# A nanobody against a dioxygenase ferredoxin, edit by edit

The surface this nanobody covered was a patch of loops and adjoining strands on the ferredoxin subunit of the naphthalene 1,2-dioxygenase system. It offered a mixture of hydrophobic side chains, charged groups and exposed backbone.

Target sequence: MDWIKVASAQELSNDEAKTVNVAGRGIALYRIDDEFFATDGMCTHATALLSEGYVEDGCVECPLHQGRFDIRTGKAMCAPVTVDLRIHPVKREGDDIYVLSPASE

Starting nanobody: EVQLVESGGGLVQAGGSLRLSCAASGFTVSDYWVGWYRQAPGKQRVVVASIDPDGGTAYANSVKGRFTISRDNAKNTVYLQMNSLKPEDTAVYYCARLEARGGVLDRSWGQGTQVTVSS

Here is the predicted structure of the unmutated complex.
């Protein structure tokens, strides 16, 4: 299992998201109330990047279908989405943000 | 060898309609997700509609009910019917072949077609 450095903390403001590469996998990294979270990078309902959607109130809204997911848990919150996102462990060391490699599962 | 060519853009009054075409070569449109995107001046390129290989469609909230994506497999062409156009729809419209691998979205873009909606 490997922690992969994916970003510096200054790359994101609160309620922002970006796609990061973790061992060849696209992961959405979020900053909420100065904490960092990670989910699968793509909406489960449509071919769209969650980092290109809207982050508000601890949820991300897909840019297509207006489906929402809880960022901390990955839970699909409303139609049309019904399939939860996988969440990925995140740690912060100073200004460095790490995500645990999905292959460690 | 993969090419997407958008056409059908132009100047139209608010409330009007346009139909955009995306003629594809080098791949079969029904084998891939294909999306329409738009880029307004000074803004990022954003998705407005997609169609999957099975014909399932999805729309951004800002165009839902006004735009329809469709596909003609015999012509290897994807369309965007745009009705009830508003000045905020003014943008360069791009079609893209979409490939998703492990959460990474690769997009093969066309060159775009300008849509201008006057008030």
């Amino acid at each position: 299992m490997d922690w992969i450095k994916v970003a510096s903390a200054q790359e994101l403001s609160n309620d922002e998201a970006k796609t990061v590469n973790v061992a060849g996998r696209g992961i959405a990294l979020y900053r909420i109330d100065d904490e960092f979270f990670a989910t699968d990078g793509m909406c489960t309902h449509a071919t769209a990047l969650l980092s290109e959607g809207y982050v508000e109130d601890g949820c991300v809204e897909c840019p297509l279908h207006q489906g929402r997911f809880d960022i901390r848990t990955g839970k699909a919150m409303c139609a049309p989405v019904t399939v939860d996102l996988r969440i990925h462990p995140v740690k912060r060391e100073g200004d460095d943000i790490y995500v645990l490699s999905p292959a460690s599962e | 060898e993969v090419q997407l060519v958008e056409s059908g853009g132009g100047l139209v009054q608010a409330g009007g309609s346009l139909r955009l075409s995306c003629a594809a070569s080098g791949f079969t449109v029904s084998d891939y997700w294909v999306g329409w995107y738009r880029q307004a001046p000074g803004k990022q390129r954003v998705v407005v509609a997609s169609i999957d290989p099975d014909g399932g469609t999805a729309y951004a909230n800002s165009v839902k009910g006004r735009f329809t994506i469709s596909r003609d497999n015999a012509k290897n062409t994807v369309y965007l019917q745009m009705n009830s156009l508003k000045p905020e729809d003014t943008a360069v419209y791009y079609c893209a072949r979409l490939e998703a691998r492990g959460g990474v979205l690769d997009r093969s873009w066309g060159q775009g077609t300008q849509v201008t909606v006057s008030s």

All structures and outcomes here were computed, and none was confirmed by experiment. Each mutant was compared with the parent sequence, meaning the best design up to that point. Residues are numbered sequentially along each chain, without an antibody numbering scheme.

## Leu98Ile

Leu98, in the nanobody's CDR3 loop, rested against target Thr47. Replacing it with isoleucine decreased predicted affinity. The mutant could not be placed reliably on the target, so any explanation is tentative, but branching closer to the backbone may have spoiled the fit.

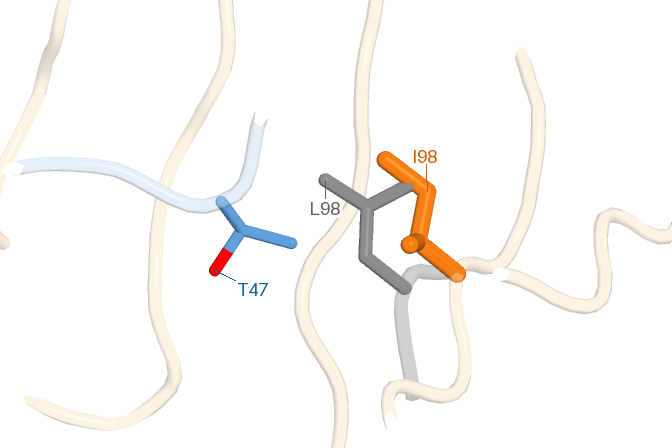
Leu98Ile beside target Thr47, with the old side chain in gray, the new one in orange and the target in blue. Only one of the repeated predictions is pictured each time, with dashes for its possible hydrogen bonds; the description keeps to bonds found in a majority of the models.

## Gly102Asp

Farther along CDR3, Gly102 formed a backbone-to-backbone hydrogen bond with target Gly26. Aspartate was predicted to be tolerated, and the parent sequence stayed as it was. The bond survived, but the added negative charge apparently found no useful partner.

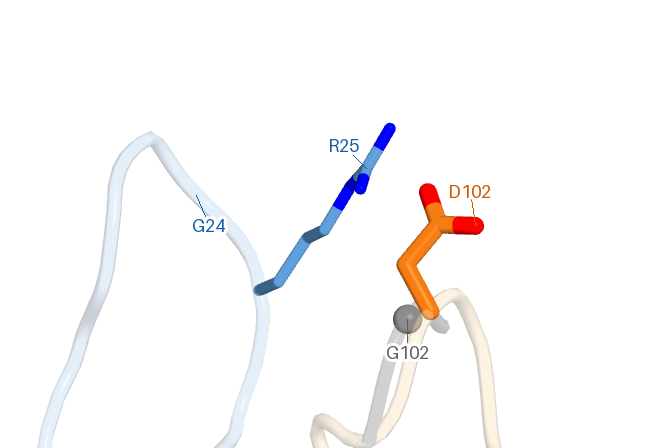
Gly102Asp with target Gly24 and Arg25.

## Gly102Asn

The same glycine, bonded to target Gly26, was next changed to asparagine. This mutant ranked about level with the parent sequence and was not kept. Asn102 preserved the bond and leaned on target Arg25, while binder Tyr59 switched its backbone hydrogen bond from target His65 to Leu64. These shifts brought no evident net benefit.

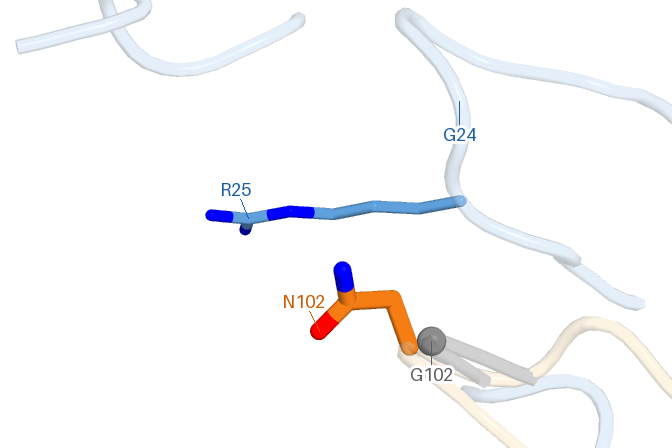
Gly102Asn near target Gly24 and Arg25.

## Gly103Val

Gly103 in CDR3 only grazed target Gly26, Met42 and Leu49. Valine here was predicted to destabilize the complex, and the binding arrangement became uncertain. Glycine fits tight spaces and adopts backbone angles that valine disfavors, and the loop may have needed either property.

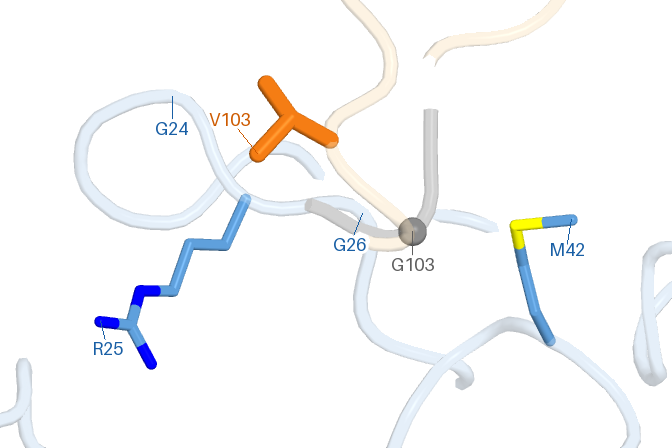
Gly103Val among target Gly24, Arg25, Gly26 and Met42.

## Arg107Asn

Arg107 of CDR3 made a salt bridge with target Glu52. With asparagine in its place, the mutant ranked lower. No dependable model of the complex emerged, but a shorter, neutral side chain cannot supply that charge pairing, which probably accounted for the loss.

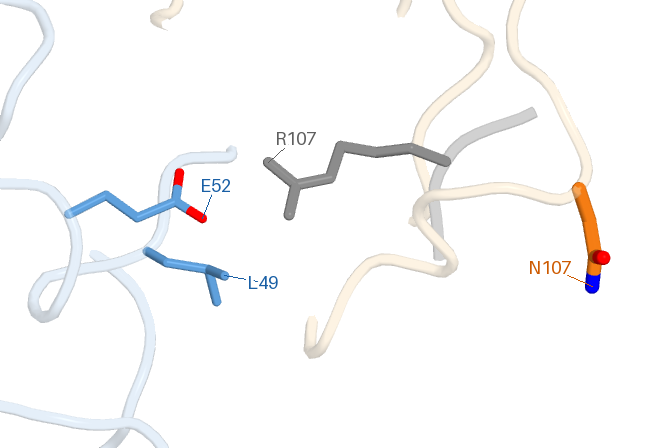
Arg107Asn laid onto the parent sequence's pose, with target Leu49 and Glu52.

## Tyr59Phe

In CDR2, Tyr59 used its backbone to hydrogen-bond with the backbone of target His65. Phenylalanine, which lacks the ring hydroxyl, left predicted affinity essentially unchanged and was not carried forward. Phe59 kept the bond and made another from its backbone to target Gln66. The hydroxyl therefore seemed dispensable.

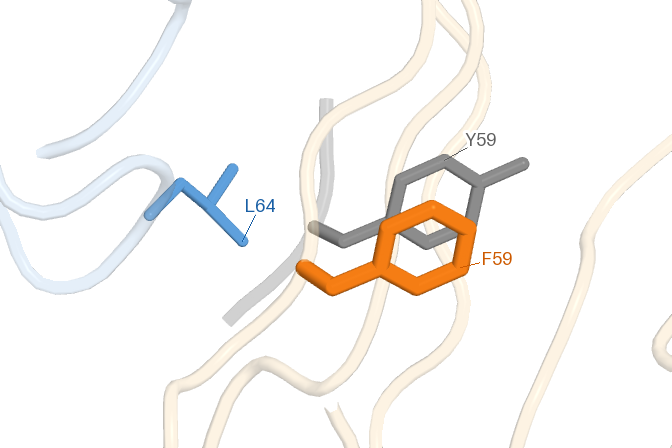
Tyr59Phe next to target Leu64.

## Thr57His

Thr57, also in CDR2, had no consistent contact with the target. A change to histidine was predicted to be tolerated, without displacing the parent sequence. His57 brushed target His65, and binder Tyr59 lost its backbone bond to that residue. Position 57 probably lay too near the rim to contribute much.

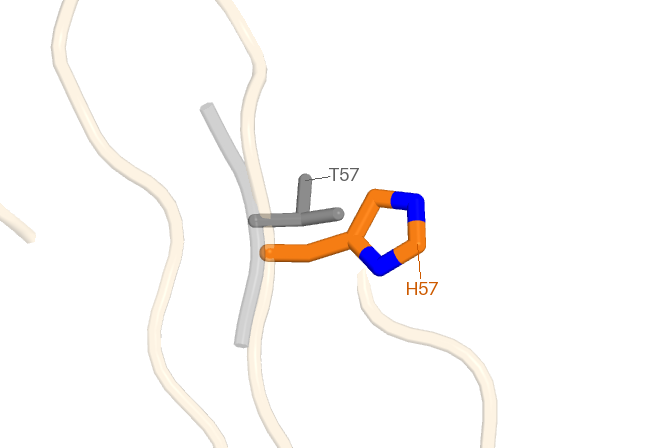
Thr57His, with no target residue close enough to be drawn.

## Leu105Ile

Leu105 in CDR3 sat against target Leu49, a pairing of hydrophobic side chains. The modelled interface deteriorated when it became isoleucine, and the nanobody's placement was left in doubt. Because the two residues match in size and are similarly hydrophobic, shape was the likely cause.

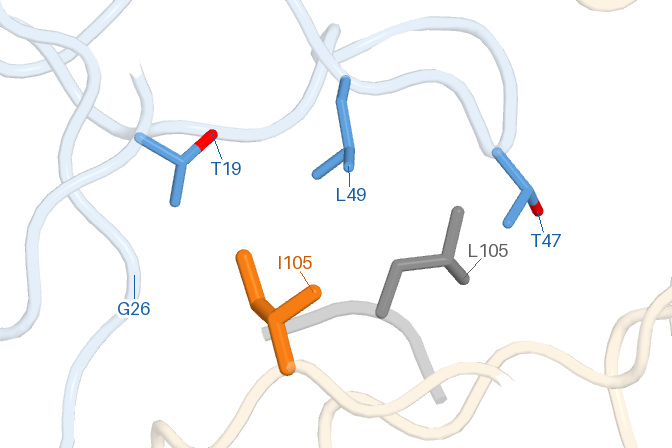
Leu105Ile with target Thr19, Gly26, Thr47 and Leu49.

## Trp33Thr

The bulky Trp33 of CDR1 pressed against target Thr47. Exchanging it for threonine increased predicted affinity, and this mutant became the parent sequence. Thr33 made only glancing contact with Thr47, so the contacts did not explain the gain. One possibility is that tryptophan had crowded this target loop and a smaller residue let the nanobody settle more comfortably.

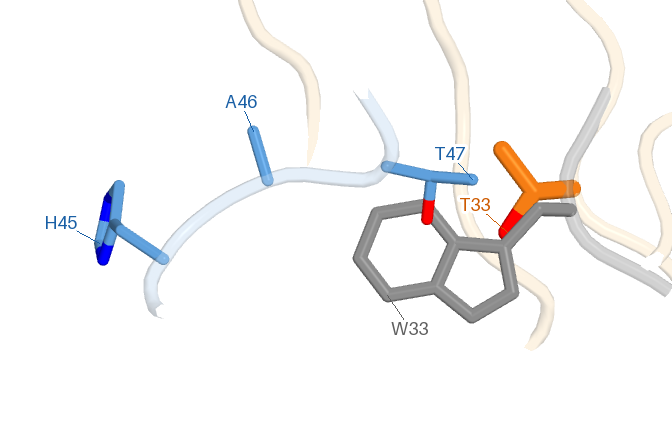
Trp33Thr facing target His45, Ala46 and Thr47.

## Leu105Val

In the new parent sequence, binder Leu105 contacted target Met42 as well as Leu49. Shortening it to valine was predicted to be severely damaging. The resulting complex was too uncertain to interpret, but valine may have lacked the reach for this hydrophobic patch. Like isoleucine, it also branches right beside the backbone.

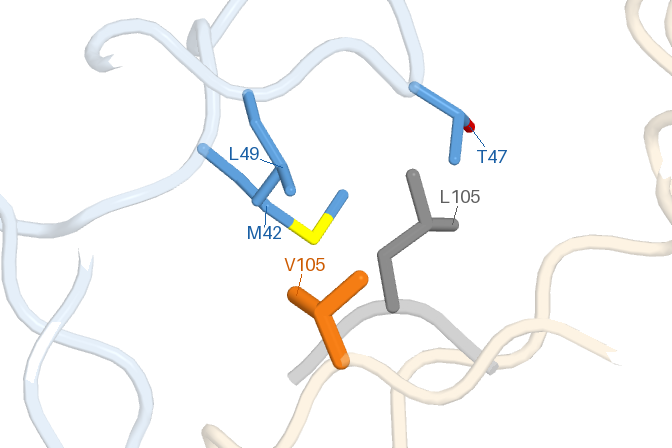
Leu105Val with target Met42, Thr47 and Leu49.

## Arg107Leu

Binder Arg107, still paired with target Glu52, was changed to leucine. Predicted affinity decreased sharply, and no trustworthy binding geometry was found. Both a polar and a hydrophobic replacement had now fallen short, suggesting that the position needed arginine's positive charge, its length, or both.

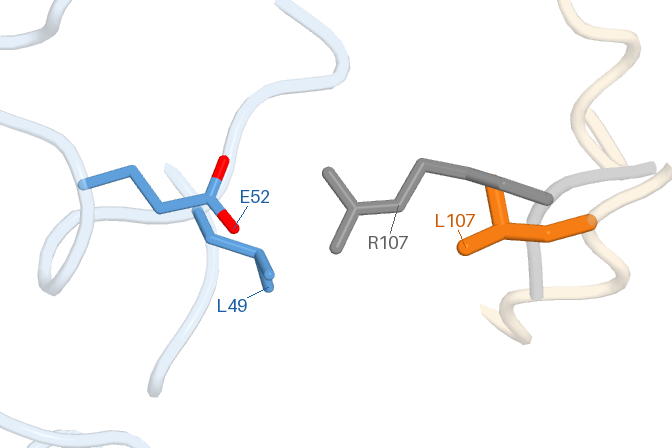
Arg107Leu superimposed on the parent sequence's pose, with target Leu49 and Glu52.

## Gly102Asn alongside Thr33

Asparagine again replaced binder Gly102, whose backbone bonded to target Gly26, this time with Thr33 present in CDR1. The edit was predicted to be advantageous and joined the parent sequence. Asn102 showed the same backbone bond as glycine, leaving the gain without a clear structural cause. Since the edit had been neutral alongside Trp33, its value appeared to depend on the rest of the nanobody.

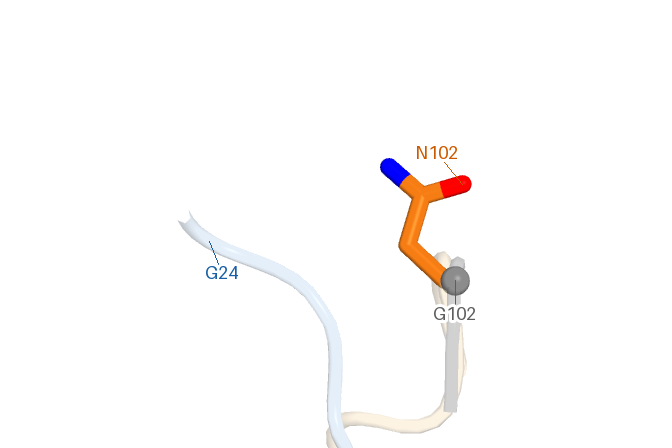
Gly102Asn beside target Gly24.

## Asn102Ile

Binder Asn102, with its backbone bond to target Gly26, was then swapped for isoleucine. The mutant ranked far lower and had no well-defined position on the target. Glycine, aspartate and asparagine all suit tight turns, whereas isoleucine restricts the backbone, so it may have strained this part of CDR3.

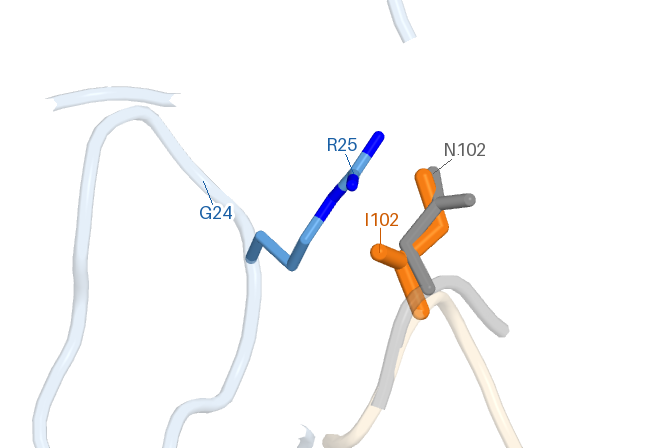
Asn102Ile near target Gly24 and Arg25.

## Val104Phe

Val104 in CDR3 merely skimmed target Gly24, Arg25 and Gly26. With phenylalanine there, the modelled interface improved, and the edit was carried forward. The ring lay across target Thr19, Asn21, Arg25 and Gly26, and binder Asn102 gained a hydrogen bond to the backbone of target Gly24. A broad, flat side chain probably covered strand surface that valine could not reach, and it may also have steadied the loop.

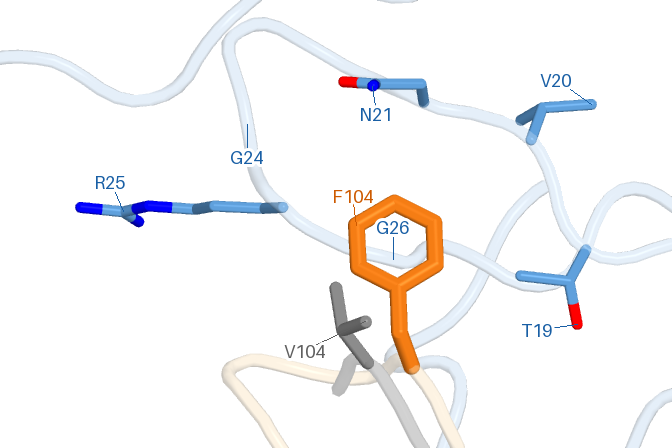
Val104Phe with target Thr19, Val20, Asn21, Gly24, Arg25 and Gly26.

## Leu105Phe

The neighboring binder residue, Leu105, rested on target Leu49 and was also changed to phenylalanine. This edit was predicted to destabilize the complex greatly. Phe105 touched target Met42, Thr47, Ala48 and Leu49, but binder Leu98 lost its contact with target Thr47, and binder Asn102 lost its bond to target Gly24. The ring seemed to make room for itself at its neighbors' expense. Together with isoleucine and valine, it pointed to a space closely fitted to leucine.

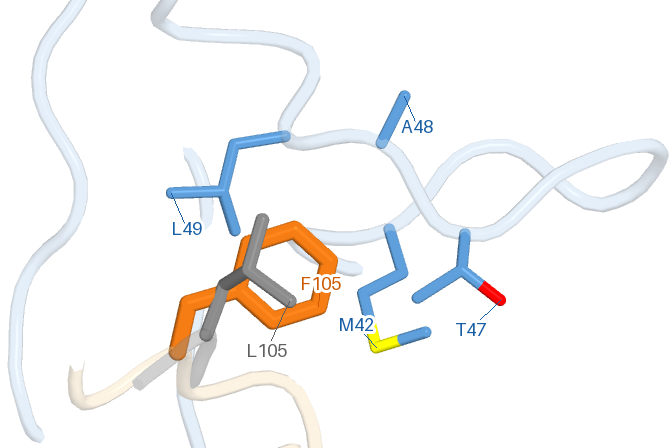
Leu105Phe among target Met42, Thr47, Ala48 and Leu49.

## Asn102Ile alongside Phe104

With Phe104 in the parent sequence, binder Asn102 hydrogen-bonded to the backbones of target Gly24 and Gly26 and lay against Arg25. Isoleucine in this setting decreased predicted affinity. It kept the Arg25 contact and the Gly26 bond, but its hydrocarbon side chain could not bond to Gly24. That loss may have contributed, although isoleucine had also ranked lower before the bond appeared, so a poor fit to the turn remained plausible.

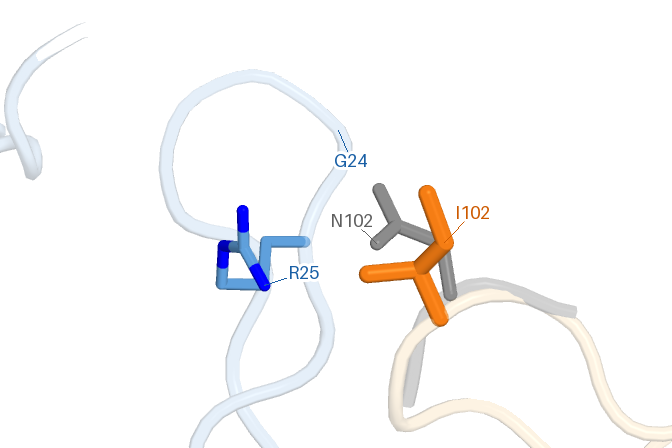
Asn102Ile with target Gly24 and Arg25.

## Trp33Thr/Gly102Asn/Val104Phe

The best design overall carried Trp33Thr/Gly102Asn/Val104Phe. It ranked far higher than the starting nanobody, and its interface was predicted with confidence.

Final sequence: EVQLVESGGGLVQAGGSLRLSCAASGFTVSDYTVGWYRQAPGKQRVVVASIDPDGGTAYANSVKGRFTISRDNAKNTVYLQMNSLKPEDTAVYYCARLEARNGFLDRSWGQGTQVTVSS

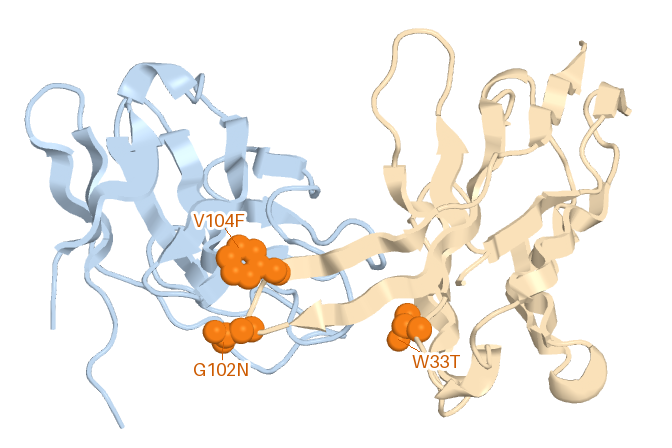
The whole final complex, with the target in pale blue, the nanobody in pale orange and the Trp33Thr/Gly102Asn/Val104Phe side chains as orange spheres.

## What this target wants from a binder

The predictions favored an interface led by CDR3. They preferred an aromatic ring at binder position 104 over target Thr19, Asn21, Arg25 and Gly26, leucines at 98 and 105 against target Thr47 and Leu49 respectively, and a long, positive side chain at 107 opposite target Glu52. Within the loop, they favored glycine at 103 and, once Thr33 was present, asparagine at 102, which in the best design bonded to the backbones of target Gly24 and Gly26.

Outside CDR3, a small threonine at binder position 33 ranked above tryptophan and ended up resting on target Thr47. Binder Val47, Ala58, Tyr59 and Asn61 covered the target loop from Pro63 to Gln66. Of these, only Tyr59 was varied, and that edit, like the one at nearby binder position 57, made little difference.

The changes to avoid, by these predictions, were removing the charge at binder position 107, forcing a ring into 105, and putting side chains that branch beside the backbone at 98, 102, 103 or 105. Extra bulk was favored where it appeared to reach uncovered surface without disturbing the contacts around it.